The target is a PTS EIIA type-2 domain-containing protein from the PVC group.

Target sequence: MIKISKYLDSRNILFMSAEDRDEALHTMVENLHQNRFLHDKEAFYQAILEREKVVSTGIGMGVAIPHAKLKGYESFFIAIGILQKGVDWNSLDGSPVRIIIMIGGPDDKQTEYLQILSALTTAVKDENRRKKMLTLNSAEAIMTLFKGF

Starting minibinder sequence: MKITKEELIDRLRKAFKRAYKKAQKEADSNGGDVNTDDLVEIFEEVREEFKEDIGNEEERDILEHQFMKFLIKLR

Structure prediction before any mutation:
């Protein structure tokens, strides 16, 4: 069983504001690049945007899970963004997004990717965890919410 | 015959429901619960069922998105 905490890094957990979806995504991608998680910032950002065009990654409950899988990556990583105000994401339930969980990594490890999705979904279905994510104010506190996942 | 994006989404949603009910019944018979490995197996079963309908990256993204939505709705 994989653990979500394995893919988290406090440097990639942001408390942020954005005017729209694309600004929020860009901010998170820029931060990942500055922390040396990305081989090519522009390629990754474009892959994230192209995925959003297929069908919105806003899954409801104020959560979006943008993602990109690209050649040349060895391992998956997860970035978290907590938005101060809800941002329209074209979510299925019409709700604005405040919790962004961005996944990046290799395009040739599908089983591991599905395991990450399954674990993440279980974690974010918990209303208490979502509420805590919205009220906590440190990256370390956010990471603690995923211990045991 | 090519199906629409909406038709694919609807059929995938139903297929995940059916696969889950089957897995849940099997887990109950063994005194256990549907776990992460079982959920991955459900994905693989549905992917195989729709292998003729899912041939490009957009369709694969749709499949993965429907899996995520299915996971969200589980109890």
């Amino acid at each position: 069983m994989i653990k979500i905490s394995k893919y988290l890094d406090s440097r990639n957990i942001l408390f942020m504001s954005a005017e729209d979806r694309d600004e929020a995504l860009h901010t998170m991608v820029e931060n990942l690049h500055q922390n040396r998680f990305l081989h090519d910032k522009e390629a990754f950002y474009q892959a994230i945007l192209e995925r959003e065009k297929v069908v919105s990654t806003g899954i409801g409950m104020g959560v979006a899970i943008p993602h990109a899988k690209l050649k040349g990556y060895e391992s998956f990583f997860i970035a978290i963004g907590i938005l101060q105000k809800g941002v329209d994401w074209n979510s299925l339930d019409g709700s604005p997004v405040r919790i962004i969980i961005m996944i990046g990594g290799p395009d040739d490890k599908q089983t591991e990717y599905l395991q990450i999705l399954s674990a993440l979904t279980t974690a974010v279905k918990d209303e208490n965890r979502r509420k805590k994510m919205l009220t906590l104010n440190s990256a370390e506190a956010i990471m603690t919410l995923f211990k045991g996942f | 015959m090519k199906i629409t994006k909406e038709e694919l989404i609807d059929r995938l949603r139903k297929a995940f429901k059916r696969a889950y009910k089957k897995a849940q019944k099997e887990a109950d018979s063994n005194g256990g619960d549907v776990n992460t490995d079982d959920l991955v197996e459900i994905f693989e079963e549905v992917r195989e069922e729709f292998k003729e309908d899912i041939g490009n990256e957009e369709e694969r993204d749709i499949l993965e998105h429907q899996f995520m939505k299915f996971l969200i709705k589980l109890r």

All structures and binding effects described here were predicted by computation, and none was measured.

The first variant introduced H65M, F67Y and K69P into the binder's helix 3, and binding was predicted to weaken. M65 kept the histidine's contact with target V55 and added target T57. Y67 traded hydrophobic contact with target L114 for a hydrogen bond to target S118, while P69 still lay against target L92. Proline lacks the backbone NH that a helix relies on, so K69P was a plausible culprit, though it was not tested alone. The starting design remained the reference, the best design so far, on which each new variant was built.

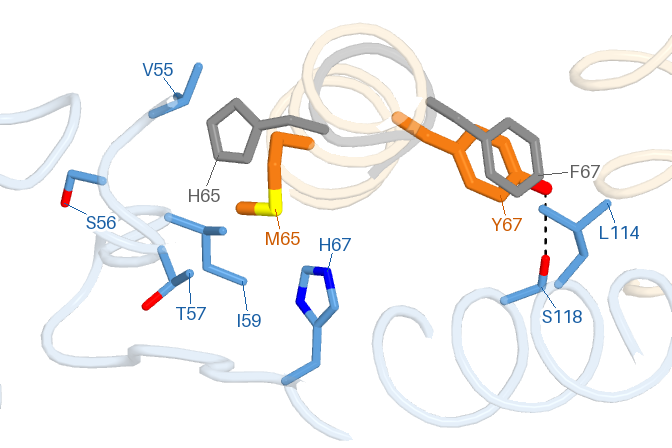
Binder edits H65M and F67Y near target V55, T57, L114 and S118, with old side chains in gray, new ones in orange and target residues in blue. Here and below, any dashes link polar atoms that lie close in one sampled model; the description keeps to bonds found in a majority of the models.

Carrying E44H, L71F and I72Q, the modelled complex appeared far less stable than the reference. The variant could not be placed reliably on the target, leaving only the old contacts as clues. E44, in helix 2, had just grazed the target. In helix 3, L71 had rested on target S118 and T121, and I72 on target I59, M61 and T121. A polar glutamine probably suited that largely hydrophobic patch poorly, and the bulkier F71 may have crowded its site.

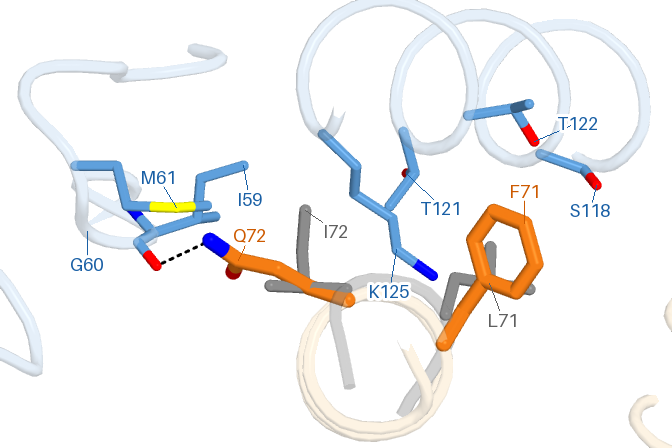
Binder edits I72Q and L71F, with target I59, M61, S118, T121 and K125.

The E58L, F67L and I72D variant showed much poorer predicted binding. Again no dependable pose emerged. All three original residues belonged to helix 3, with E58 against target V54 and F67 against target L114. Leucine could in principle serve either hydrophobic partner, whereas aspartate at 72 would bring a charge to target I59 and M61. Two large losses now shared a polar replacement of I72, suggesting that this position needed a nonpolar side chain.

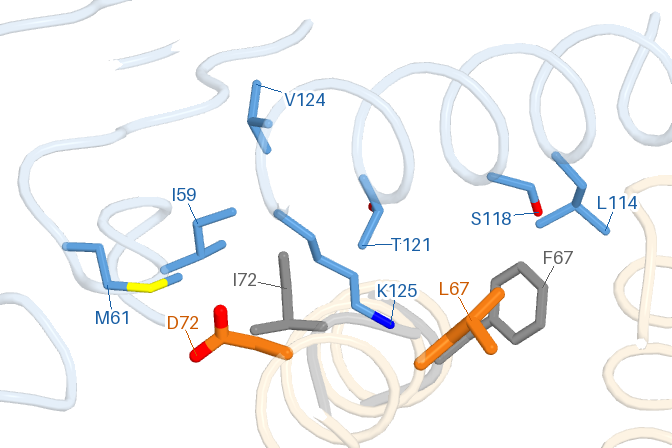
Binder edits I72D and F67L, with target I59, M61, L114 and T121.

With K5I, K73Q and L74Q in place, the binder roughly matched the reference in predicted binding. K5I removed a hydrogen bond from helix 1 to the backbone of target V54, apparently at little cost. Position 73 made no lasting contact before or after. Loop residue 74 bonded to target K125 through its own backbone, which glutamine could do as well as leucine. These edits were not kept.

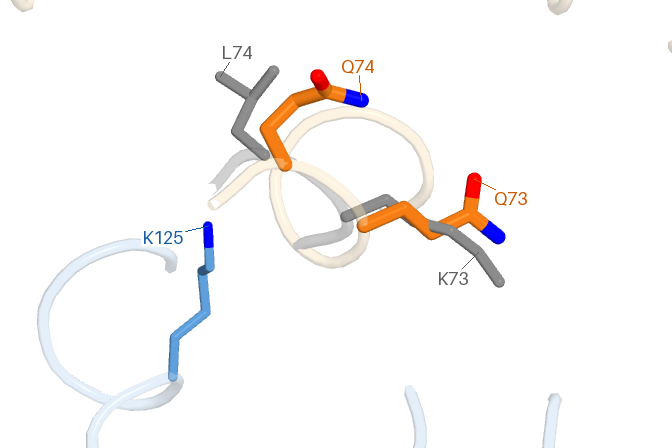
Binder edits L74Q and K73Q, with target K125.

When D37E, E44F and E64N were introduced, binding was predicted to weaken sharply. In helix 2, position 37 still only brushed target Q115, and F44 gained contact with target Q110 and L114. In helix 3, however, E64 had formed a salt bridge with target K69, hydrogen-bonded to target Q110 and leaned on target Y113. The shorter, neutral asparagine kept only a faint touch on that lysine, and binder I72 also lost target M61. The vanished E64 network seemed the likeliest cause.

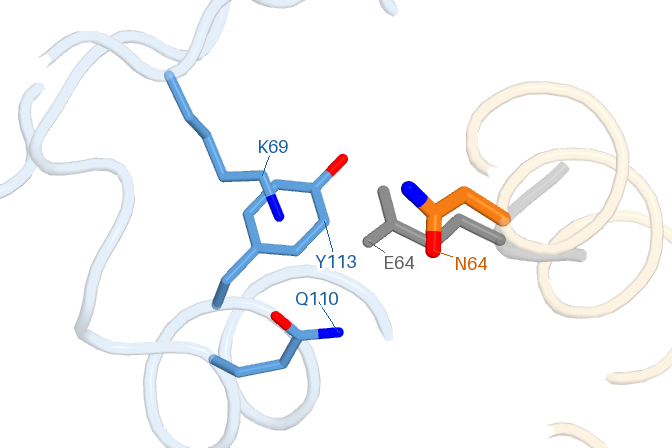
Binder edit E64N, with target K69, Q110 and Y113.

Carrying K5A, E64A and R75K, the predicted complex looked much less stable than the reference. No convincing binding arrangement was found. The hydrogen bond from K5 had already seemed dispensable, and R75K was a conservative swap at a terminal residue that scarcely reached target K125. Suspicion therefore fell on E64A, since a methyl group could supply neither the salt bridge nor the hydrogen bond.

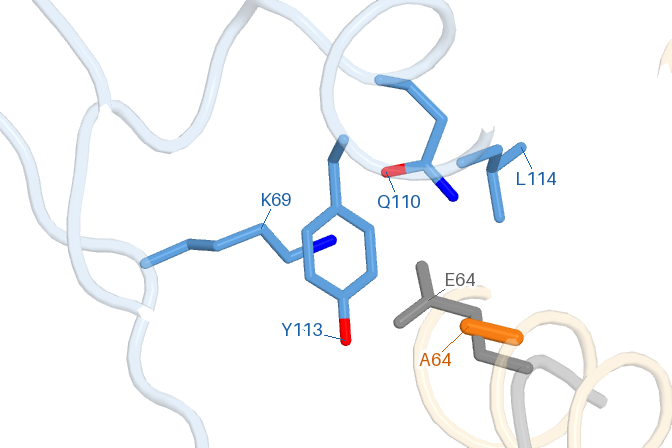
Binder edit E64A, with target K69, Q110 and Y113.

The D37N, D61A and L71I variant showed better predicted binding. N37, like the aspartate, only skimmed target Q115. In helix 3, D61 had lain against target R51, whereas the small, nonpolar A61 met target V54. I71 preserved the leucine's contacts with target S118 and T121 and its backbone hydrogen bond to target K125. Elsewhere, binder E64 gained a hydrogen bond to target Y113, binder F67 shifted from target L114 to S118, and binder K5 lost its hydrogen bond. The interface may have settled into a better fit, but no single edit could be credited. This variant became the reference.

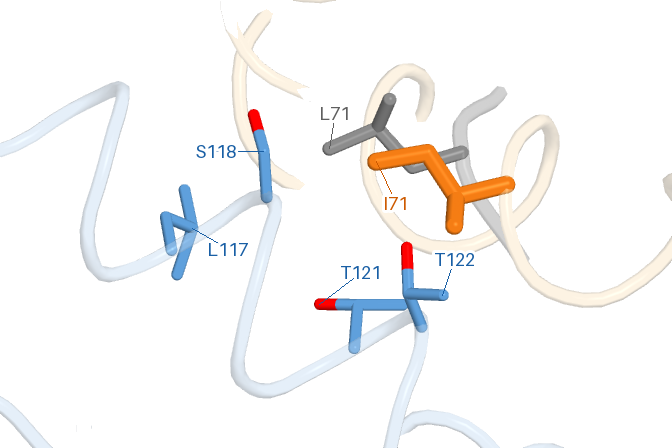
Binder edit L71I, with target L117, S118, T121 and T122.

With T36I in place, the binder was predicted to outperform the reference. In that reference, this helix 2 threonine had made only glancing contact with target M1, Q115, S118 and A119. Isoleucine packed against all four. It is branched like threonine but larger and without the hydroxyl, so it probably filled a loosely occupied site and buried more nonpolar surface. The gain belonged to this one edit, which was carried forward.

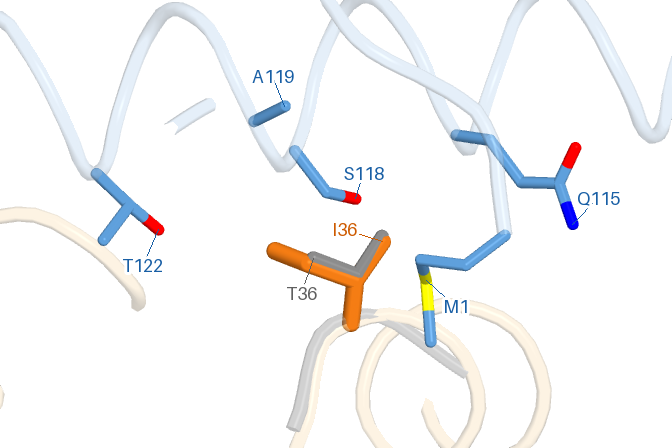
Binder edit T36I, with target M1, Q115, S118 and A119.

Introducing N37D, V40T and I71E was predicted to weaken binding greatly. In the current reference, N37 hydrogen-bonded to target Q115, and the return to aspartate lost that bond. V40, also in helix 2, had fitted against target L114 and Q115, which the similarly sized but more polar threonine hardly reached. E71 gained a hydrogen bond to target S118 but no longer touched target T122. Loosened hydrophobic packing and the cost of partly burying a charge may together have outweighed the new bond.

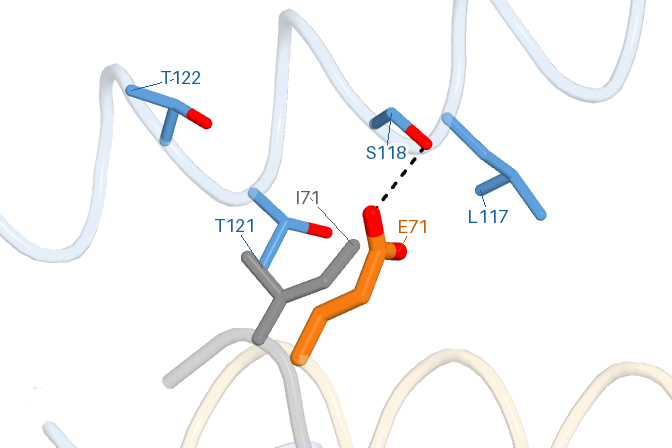
Binder edit I71E, with target S118, T121 and T122.

Carrying E64R alone, the computed complex appeared far less stable than the reference. The glutamate had made a salt bridge with target K69 and a hydrogen bond to target Y113. Arginine still lay against the tyrosine, but lost both polar interactions and put its positive charge near target R51. This was the clearest evidence that position 64 mattered, most likely because an acid complemented the basic target residues around it.

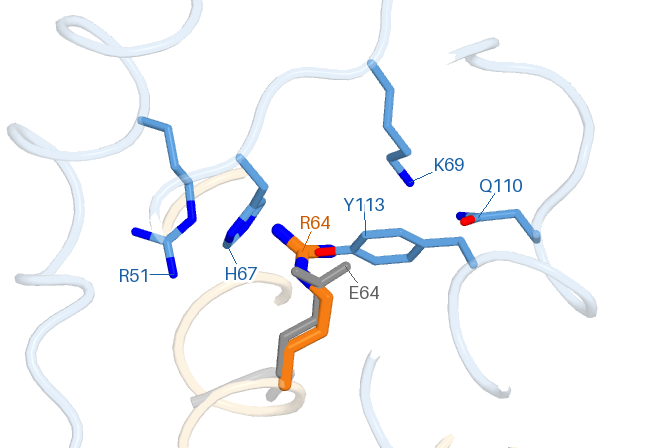
Binder edit E64R, with target R51, K69 and Y113.

The F43Y, E44Y and M68I variant showed improved predicted binding. Y43 kept the phenylalanine's contact with target L114, and I68 kept the methionine's hydrophobic partners, target I59 and L117. The largest local change was at 44 in helix 2. Where glutamate had hardly engaged the target, tyrosine packed against Q110 and L114 and hydrogen-bonded to both the backbone and side chain of T111. Binder E64 also gained a salt bridge with target R51 and a hydrogen bond to target H67, while some contacts with target S118 and T122 faded. Y44, offering both a ring and a hydroxyl, was an attractive explanation but was never isolated. All three edits entered the reference.

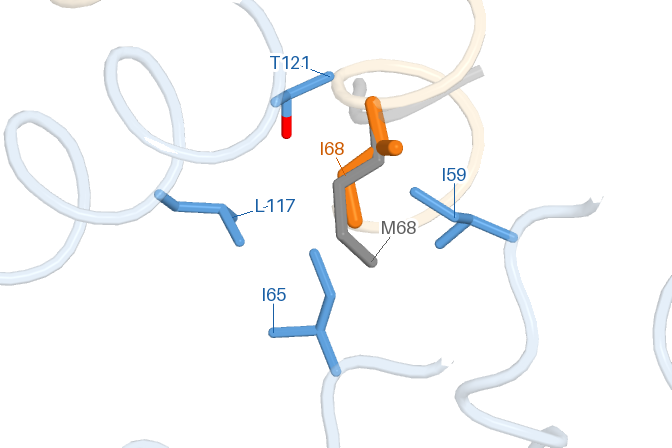
Binder edit M68I, with target I59, I65, L117 and T121.

With E58D in place, the binder underperformed the reference in the prediction. Aspartate kept the charge and still touched target V54, so the local contacts did not explain the loss. Further along helix 3, A61 lost target V55, and E64 gave up target R51 and H67 for a salt bridge with target K69. The shorter side chain, which is also less favorable in helices, may have shifted how this helix sat.

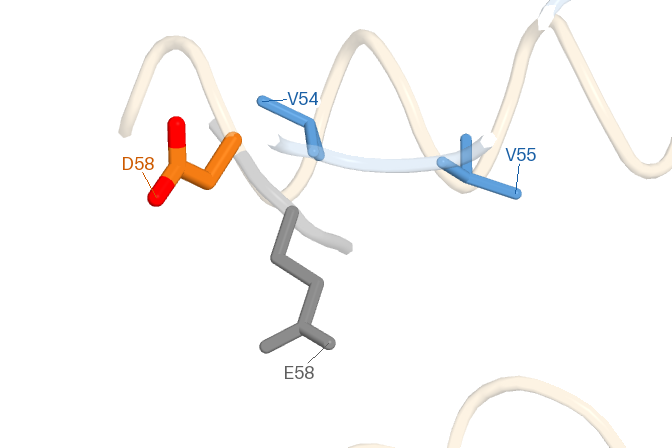
Binder edit E58D, with target V54 and V55.

When E64Q, F67N and L74D were introduced, binding was predicted to fall steeply. This variant had no trustworthy pose. F67 had been only lightly engaged with target L114, L117 and S118, and L74 had bonded through its backbone. E64, by contrast, had linked target R51, H67 and Y113. Glutamine has nearly the same shape but cannot form a salt bridge, which again pointed to the charge, although the other two polar substitutions could have contributed.

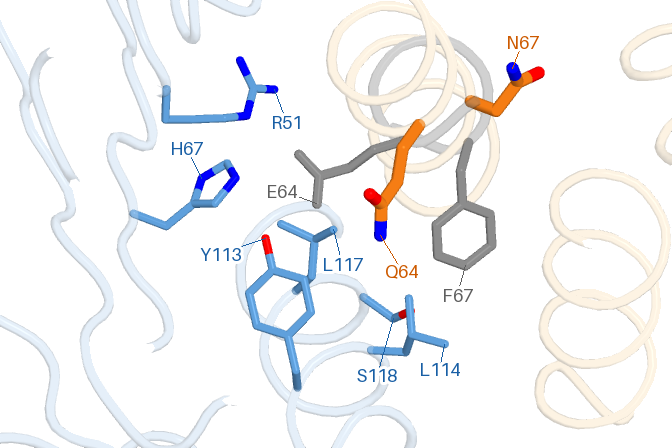
Binder edits E64Q and F67N, with the variant laid onto the earlier design's pose beside target R51, H67, Y113, L114, L117 and S118.

Carrying E57M, the modelled complex appeared about as stable as the reference. Both side chains rested on target V54. The nonpolar methionine found no additional partner, so this helix 3 position seemed to have little preference between the two. E57 was retained.

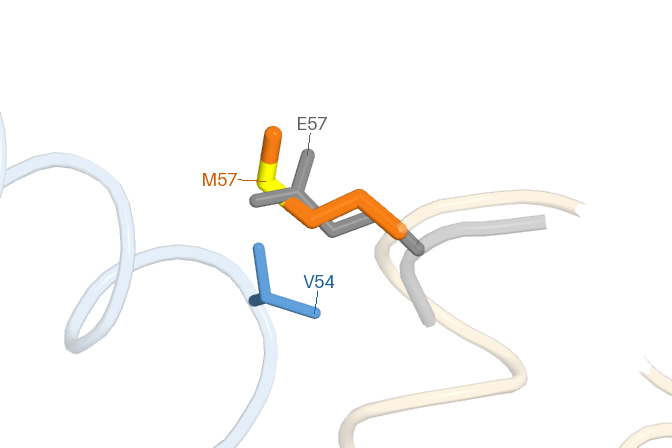
Binder edit E57M, with target V54.

The I62L, E64Y and R75H variant showed poorer predicted binding. L62 lost the isoleucine's slight contact with target V55, and H75 stayed as marginal to target K125 as the arginine had been. Y64 hydrogen-bonded to target Q110 and lay against target Y113 and L114, but gave up the salt bridge to target R51 and the hydrogen bonds to target H67 and Y113. These new contacts may explain why the loss was milder than in other variants that replaced E64.

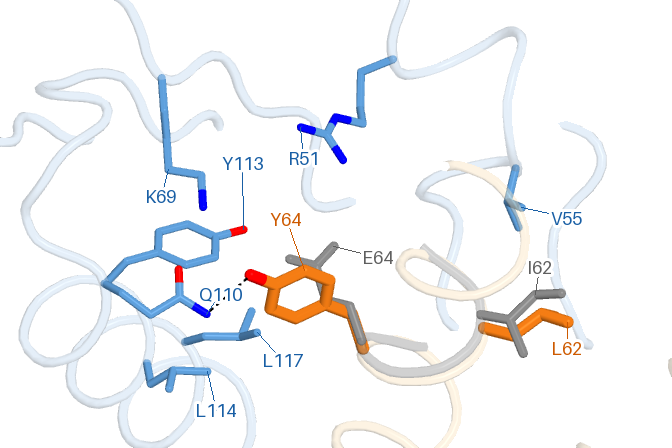
Binder edits E64Y and I62L, with target R51, V55, Q110, Y113 and L114.

With A61R in place, the binder was predicted to match the reference. Arginine kept the alanine's contacts with target V54 and V55 and reached target R51, bringing two positive charges close together. Extra packing may have offset the repulsion. Unlike E64R, this edit had no salt bridge to lose, which could explain why it was tolerated. It was not adopted.

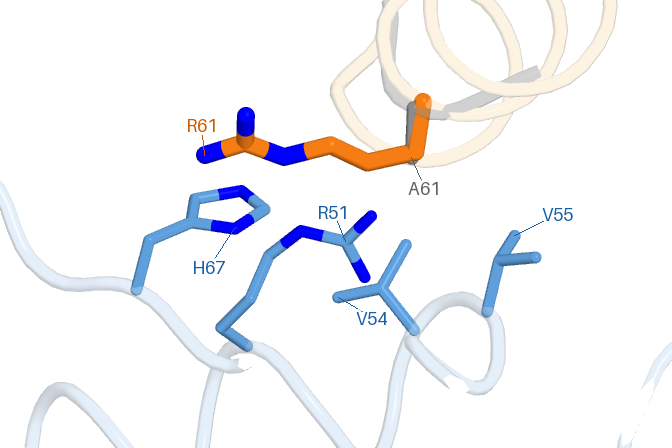
Binder edit A61R, with target R51, V54 and V55.

The best design overall was therefore the reference reached with F43Y, E44Y and M68I, which also carried T36I, D37N, D61A and L71I. It was predicted to bind far better than the starting design, with a confidently modelled interface.

Final sequence: MKITKEELIDRLRKAFKRAYKKAQKEADSNGGDVNINDLVEIYYEVREEFKEDIGNEEERAILEHQFIKFIIKLR

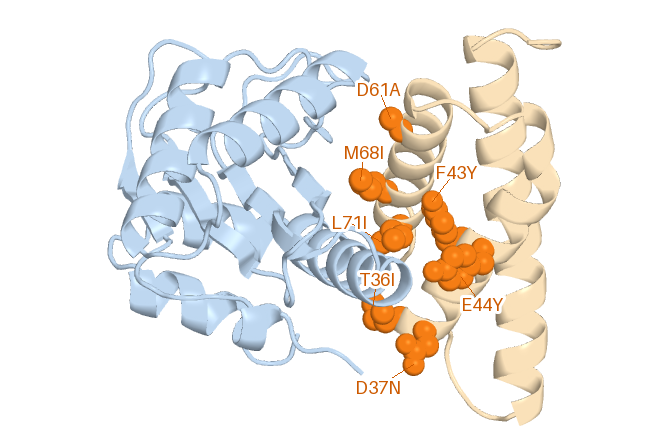
The whole final complex, with the target in pale blue, the binder in pale orange and the side chains that differ from the start as orange spheres.

The predictions favored a binder that gripped this target with helices 2 and 3, combining hydrophobic packing with a well-placed acid. On helix 2, isoleucine at 36 filled the site beside target M1, Q115, S118 and A119. The best design also had N37 bonding to target Q115, V40 and Y43 covering target L114, and Y44 pairing ring contacts with hydrogen bonds to target T111, although these were never tested singly.

On helix 3, the predictions favored glutamate at 64, facing target R51, K69, H67 and Y113, and glutamate over aspartate at 58. Nonpolar side chains appeared to suit position 68 against target I59 and L117, position 71 against target S118 and T121, and position 72 against target I59 and M61. Positions 5, 57, 61, 73 and 74 tolerated at least some change. The clearest thing to avoid was replacing E64, particularly with a positive charge. On evidence from combined edits only, the predictions also disfavored polar or charged residues at 40, 71 and 72, and proline within helix 3.